Mutations in a nanobody designed against a winged helix DNA-binding protein

Target, a winged helix DNA-binding protein from an Armatimonadota bacterium: MSQSPDKMEITGWQLVEGVWGFLNVVFDHACPVLDKHGLHQKSLVLLALLNVADTAQELARLLRTPSSSLSYLLKEMEEKGLIERTIDARDKRKFRFVRTPKGDAAHEAGRDAINAAVAERFAALSDDEQRTLKAALPLLHRLQ

Starting nanobody: EVQLVESGGGLVQAGGSLRLSCVASGITIKNNLMAWYRQPPGNERDWVATILDDIIEYADSVKGRFTVSRDNAKNTLYLQMNSLEPEDTATYYCWDYTNYIWGQGTLVTVSS

Folding the sequences together gives this model.
Amino acid sequence: MSQSPDKMEITGWQLVEGVWGFLNVVFDHACPVLDKHGLHQKSLVLLALLNVADTAQELARLLRTPSSSLSYLLKEMEEKGLIERTIDARDKRKFRFVRTPKGDAAHEAGRDAINAAVAERFAALSDDEQRTLKAALPLLHRLQ
Amino acid sequence: EVQLVESGGGLVQAGGSLRLSCVASGITIKNNLMAWYRQPPGNERDWVATILDDIIEYADSVKGRFTVSRDNAKNTLYLQMNSLEPEDTATYYCWDYTNYIWGQGTLVTVSS
């Protein structure tokens, strides 16, 4: 395939390293709040994904995790009272998952902690630098 | 409780215009990363446009013809579609990336 003559190549490792490093710093800062609510990174993301999926199969696909790892995660979250399961009325071999009120509160607190951690890191950036990062966000979503 | 509802679709002749609305309830979309997608008959959903604050991006196929806007007082996202072509025929969805919520869709049919 031909490339545009003026297109800048993405430096793959540098991009991955930058994103991964920033993600780790954010979660490290949010960790005390997440721990208080029985959350870690994957469980917080799972709580958010329940807005668009409610079966183990779809959740595993969206989290990009093996079915066995997802089953363990769902069990852990259910034991913590963050989610509950019901039997699918159409297929009694399947379960559907929803957040509990405790899960809703944990989801909100976890998102607030992430937002606060990001805001703290962004405070060192100029308005123009923050705008540059905002402009990249839609592109990152399209690459998924 | 929480939902996005699209409206404004319909049948229009090529070269015509339509304005789609996406009304949010149960959430506020003012600061959210929002998008328009479309699904042509028998195909996958294709990205149309994204809006975050004053940052708006369009797919190449609609650039210059479609305009996204937002009315925060009405909690509503708009898609103004001009110079419509038969290839624009699709069900149009709004998407809230922040809350992971799809609208139910509104059908746009462009006849030759």

The site lay on target helices, with both chains numbered sequentially rather than by an antibody scheme. The nanobody's CDR3 met target A48, L49, N51, V52, R111 and H141. CDR1, CDR2 and framework W47 covered the target stretch from R131 to R142, where basic side chains flank the nonpolar A135, L137 and P138. All structures and outcomes were computed, and none was confirmed by experiment. Every mutation was in the nanobody, and each mutant was built on and compared with the baseline, the best design up to that point.

T98Y replaced a CDR3 threonine that only grazed target R111. The result was a large predicted gain, and this mutant became the baseline. Y98 lay against R111, hydrogen bonded to it through the backbone and formed a hydrogen bond with target N115. Elsewhere, nanobody E57 gained a salt bridge to target R142. The longer aromatic side chain probably supplied a surface for the arginine while reaching a polar partner beyond the range of threonine.

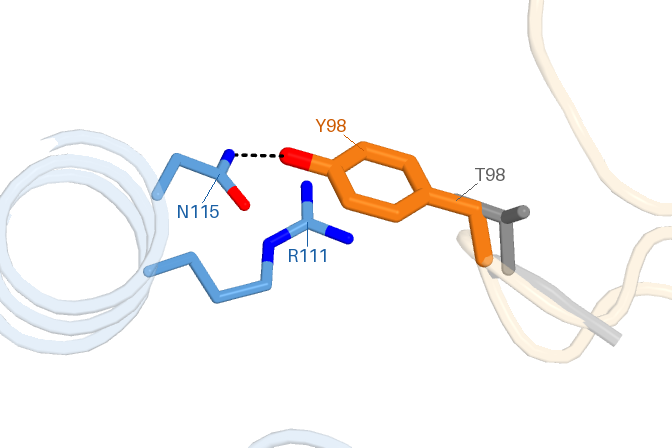
T98Y beside target R111 and N115, with the old side chain in gray, the new one in orange and target residues in blue. The close-ups each come from a single predicted structure, whose polar contacts are dashed; the text goes by what most predictions agree on, which may be fewer bonds.

K30E, L33E, E57L and Y98N were combined. K30 had no steady partner, L33 touched target L137, P138 and H141, E57 paired with R142, and Y98 engaged R111 and N115. The ranking was essentially unchanged, and the baseline stayed. E30 remained free, E33 added a hydrogen bond to H141, and L57 traded the salt bridge for contact with P138 and L139. Nanobody L52 also reached P138, while N98 kept only the backbone bond to R111. Gains and losses may have cancelled.

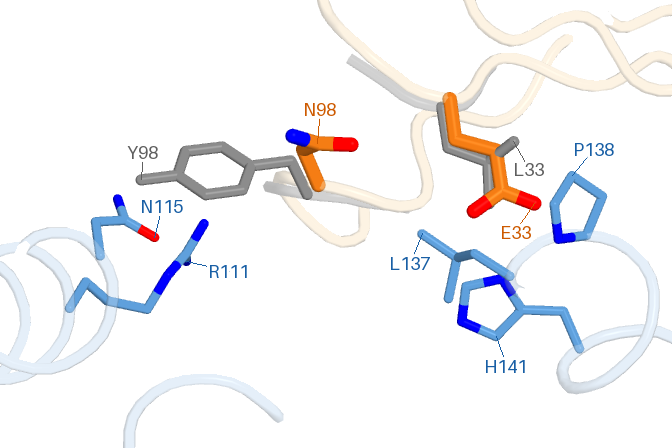
L33E and Y98N with target R111, N115, L137, P138 and H141.

The next mutant carried N32D, L33Y, Y98D and Y100F. N32 made no lasting contact, L33 rested on target L137, P138 and H141, Y98 met R111 and N115, and Y100 covered A48, L49 and V52. It ranked far worse and could not be placed reliably on the target. Losing the ring at 98 or crowding position 33 may have contributed, but the effects could not be separated.

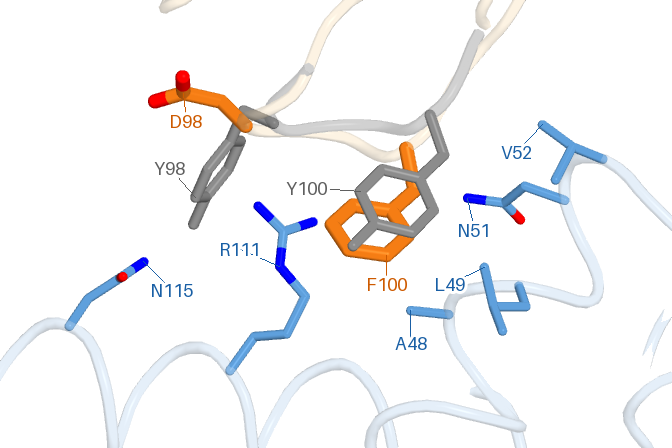
Y100F and Y98D near target A48, L49, V52, R111 and N115.

L52Y, I55L, W95F and Y100R altered residues that touched, respectively, target K134 and L137, K134 and A135, V52, and the patch of A48, L49 and V52. A large predicted loss followed, with no dependable model of the complex. Arginine at 100 would bring charge to a nonpolar patch, although any of the mutations could have been responsible.

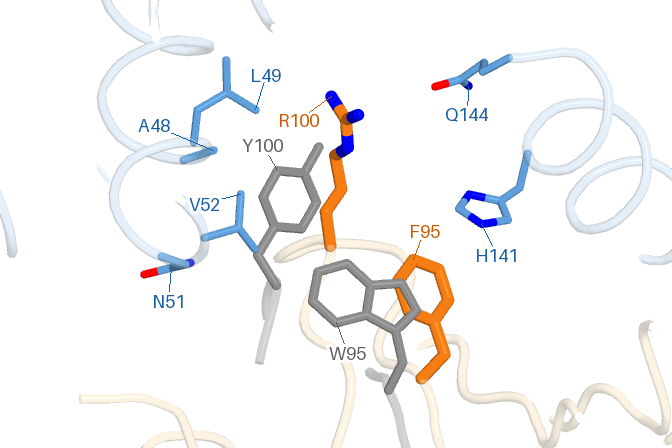
Y100R and W95F near target A48, L49, N51, V52 and H141.

L33R, L52S, E57Y and Y98R replaced both leucines adjoining target L137, the glutamate paired with R142 and the tyrosine against R111. This set was expected to hurt badly, and its binding position was uncertain. Adding arginines and removing an acid plausibly suited this basic surface poorly.

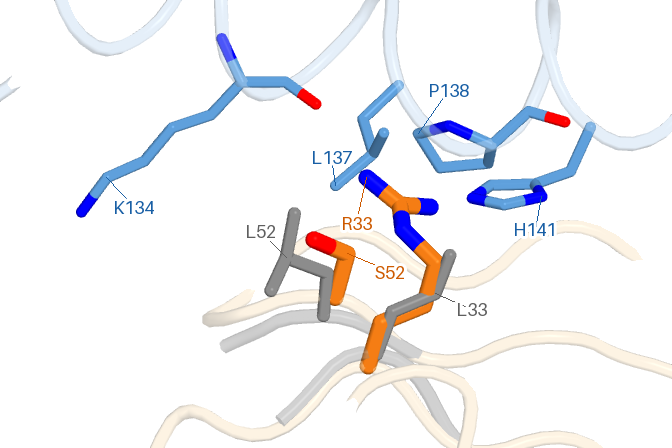
L33R and L52S, laid onto the baseline's pose, with target K134, L137, P138 and H141.

E57I changed only the CDR2 glutamate that formed the salt bridge with target R142. The mutant ranked worse. I57 touched P138, L139 and R142, but in this background the nonpolar contact apparently did not repay the lost charge pair.

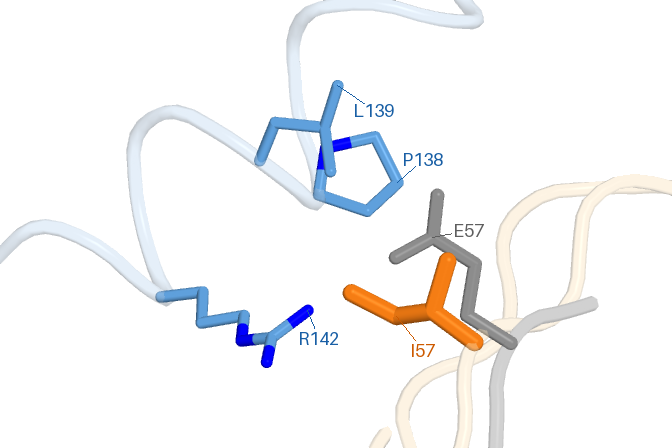
E57I with target P138, L139 and R142.

I55L swapped the isoleucine lying against target K134 and A135 for its isomer. The predicted loss was large. L55 touched the same residues, while in CDR3, N99 lost its hydrogen bond to target R111. The local contacts did not explain so large an effect, though the different branching may have shifted how the nanobody sat.

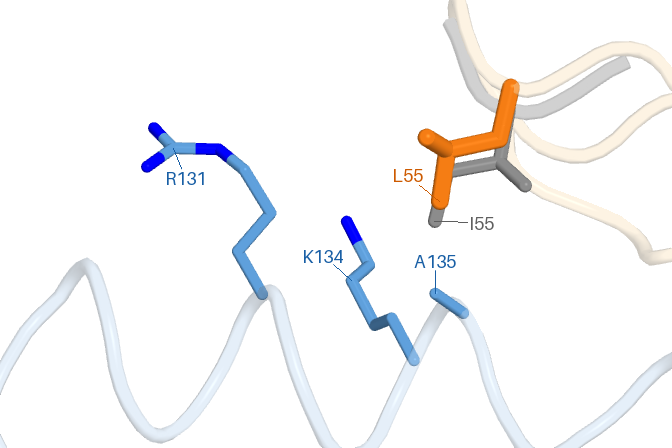
I55L with target R131, K134 and A135.

L33E was then made alone, at the CDR1 leucine touching target L137, P138 and H141. It was expected to help and joined T98Y in the baseline. E33 kept those contacts and added a hydrogen bond to H141. Its methylene groups probably stood in for leucine while its carboxylate engaged the histidine.

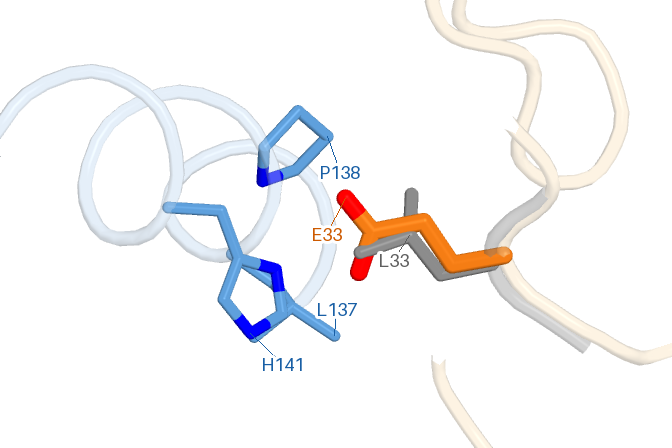
L33E with target L137, P138 and H141.

T50S, L52S, D53T and D54E all fell in CDR2. T50 had touched target P138, L52 had touched L137 and P138, and D53 and D54 had formed salt bridges with K134 and R131, respectively. The mutant ranked far worse, and no trustworthy placement emerged. The serines offered less nonpolar surface and D53T removed a charge, which together may have undermined the loop's fit.

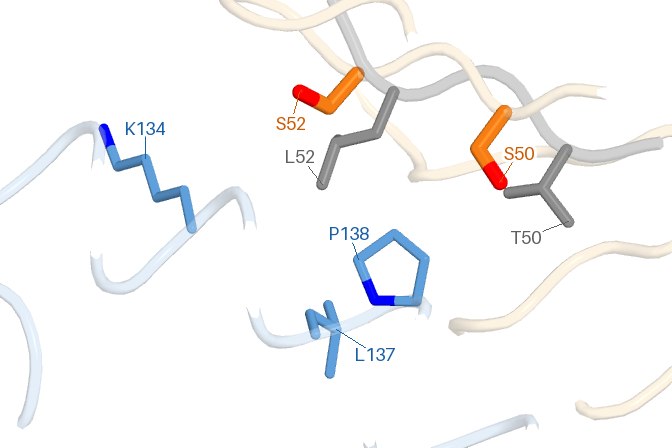
L52S and T50S near target K134, L137 and P138.

Another mutant combined T28D, E57I, Y100L and I101L. T28 and I101 had no stable target contacts, E57 paired with R142, and Y100 lay over A48, L49 and V52. The combination gave a predicted gain, and all four mutations entered the baseline. I57 touched P138 and R142, L100 kept A48 and L49 but not V52, and D28 and L101 had no steady partners. Leucine may have suited the nonpolar patch, but no mutation could be credited individually. E57I alone had ranked worse in an earlier baseline, so it was either context dependent or outweighed by the others.

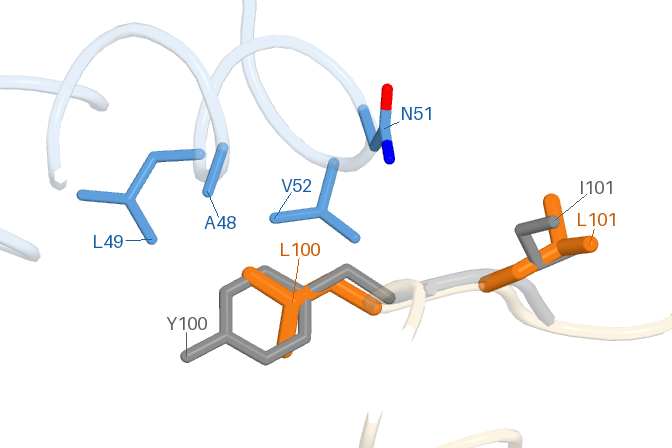
Y100L and I101L near target A48, L49, N51 and V52.

E33D, D54A, I57L and Y97W came next. E33 had touched target L137, P138 and H141, D54 had paired with R131, I57 had met P138 and R142, and Y97 had rested against H141. Together the mutations were expected to hurt. D33 retained the hydrogen bond to H141 but lost L137, A54 gave up the salt bridge, and L57 only brushed P138, L139 and R142. W97 still met H141. The sparser contacts and missing charge pair were likely contributors.

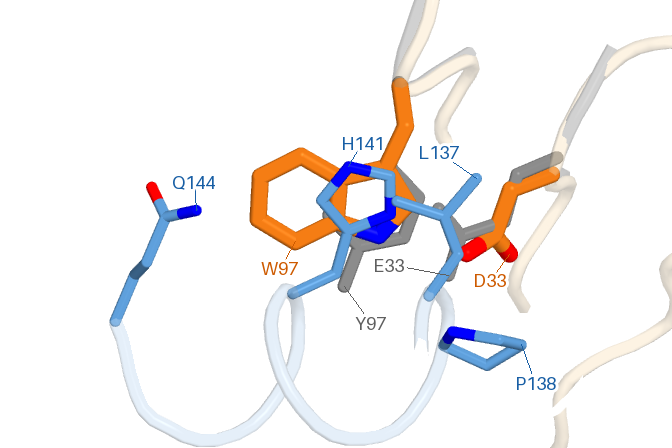
E33D and Y97W with target L137, P138, H141 and Q144.

T50P, D53E, D54S and Y97T changed the residues contacting target P138, K134, R131 and H141, in that order. The ranking fell sharply, and the modelled complex was unreliable. Proline may have distorted the backbone, while serine removed an acid and threonine removed an aromatic ring.

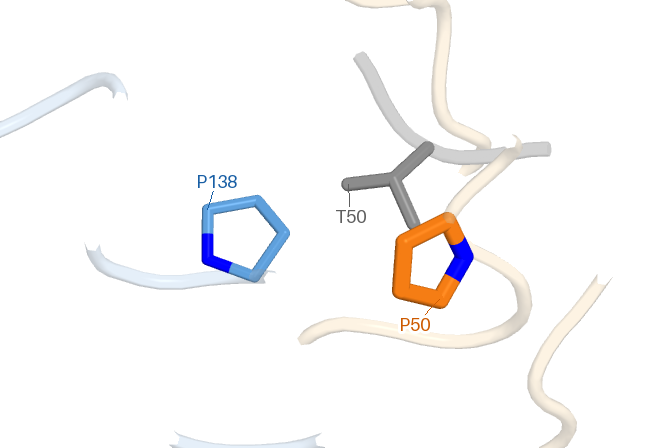
T50P beside target P138.

I55E put an acid in place of the isoleucine against target K134 and A135. It produced a large predicted loss. E55 found no steady partner despite the nearby basic residues, and D54 lost its salt bridge to target R131. Together with I55L, this suggested that the position depended on the particular nonpolar shape of isoleucine.

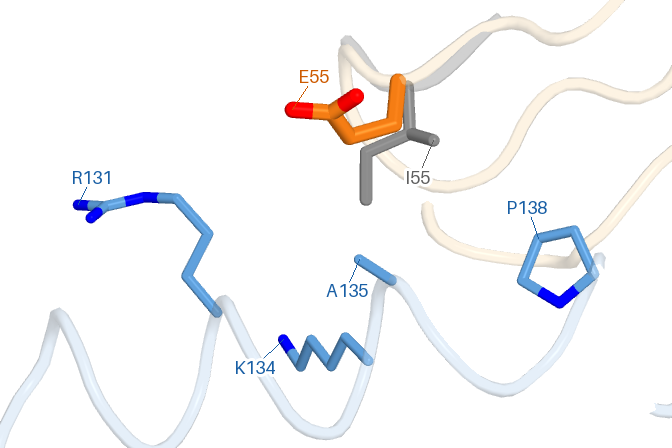
I55E with target R131, K134, A135 and P138.

T50P, L52P, Y97N and Y98H were made together. T50 had contacted target P138, L52 had spanned K134, L137 and P138, Y97 had met H141, and Y98 had engaged R111 and N115. This mutant ranked far worse, with no credible docked arrangement. The prolines could have disrupted CDR2, and both CDR3 replacements were smaller than the tyrosines they displaced.

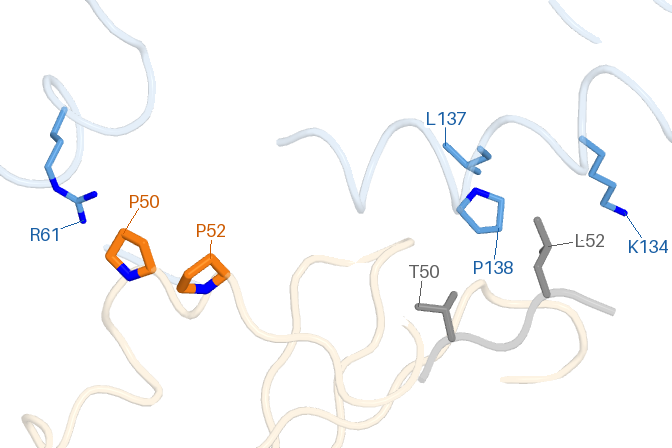
L52P and T50P, laid onto the baseline's pose, near target K134, L137 and P138.

E33D, on its own, shortened the glutamate that touched target L137, P138 and H141 and hydrogen bonded to the histidine. It was expected to hurt greatly, and the nanobody's position became uncertain. Aspartate probably lacked the length to provide the same nonpolar contact. The earlier combination containing E33D had suffered less and kept the hydrogen bond, a difference the contacts did not explain.

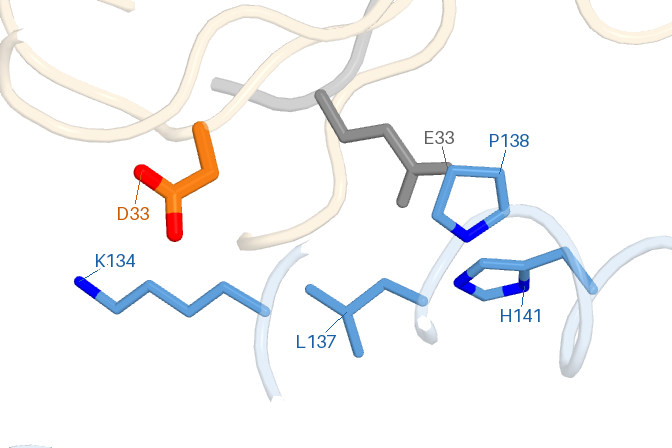
E33D near target K134, L137, P138 and H141.

The best design carried T28D, L33E, E57I, T98Y, Y100L and I101L. It ranked far better than the starting nanobody, and its interface was predicted with confidence.

Final nanobody: EVQLVESGGGLVQAGGSLRLSCVASGIDIKNNEMAWYRQPPGNERDWVATILDDIIIYADSVKGRFTVSRDNAKNTLYLQMNSLEPEDTATYYCWDYYNLLWGQGTLVTVSS

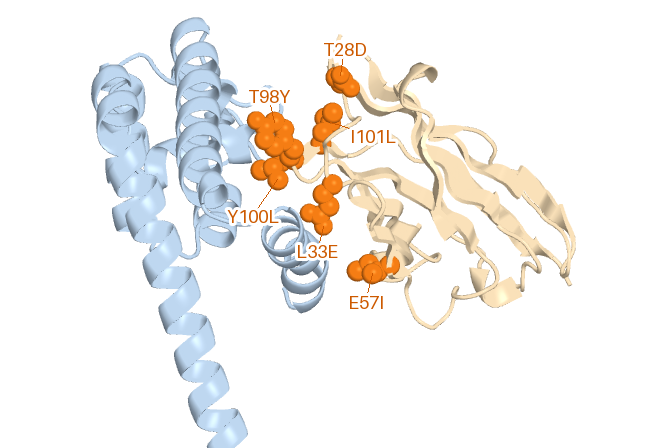
The whole final complex, with the target in pale blue, the nanobody in pale orange and side chains that differ from the start as orange spheres.

For this target, the predictions favored tyrosine at nanobody position 98 against R111 and N115, glutamate at 33 to cover L137 and P138 while bonding to H141, and isoleucine at 55 against K134 and A135. Single mutations supported each of these choices. Position 57 was less clear, since glutamate ranked better in a direct comparison but the best design held isoleucine.

The remaining interface was not tested one residue at a time. It comprised nanobody D53 and D54 paired with target K134 and R131, T50 and L52 around P138, W47 against R142 and Y97 against H141. Nanobody W95 and L100 covered the nonpolar target patch of A48, L49 and V52, and N99 hydrogen bonded to N51 and R111.

The predictions argued against aspartate at 33 and against leucine or glutamate at 55. Less directly, they disfavored added arginines, serine or proline at 50 and 52, and removal of the aspartates at 53 and 54. Overall, they favored acids placed to reach the target's basic residues without sacrificing close nonpolar contact.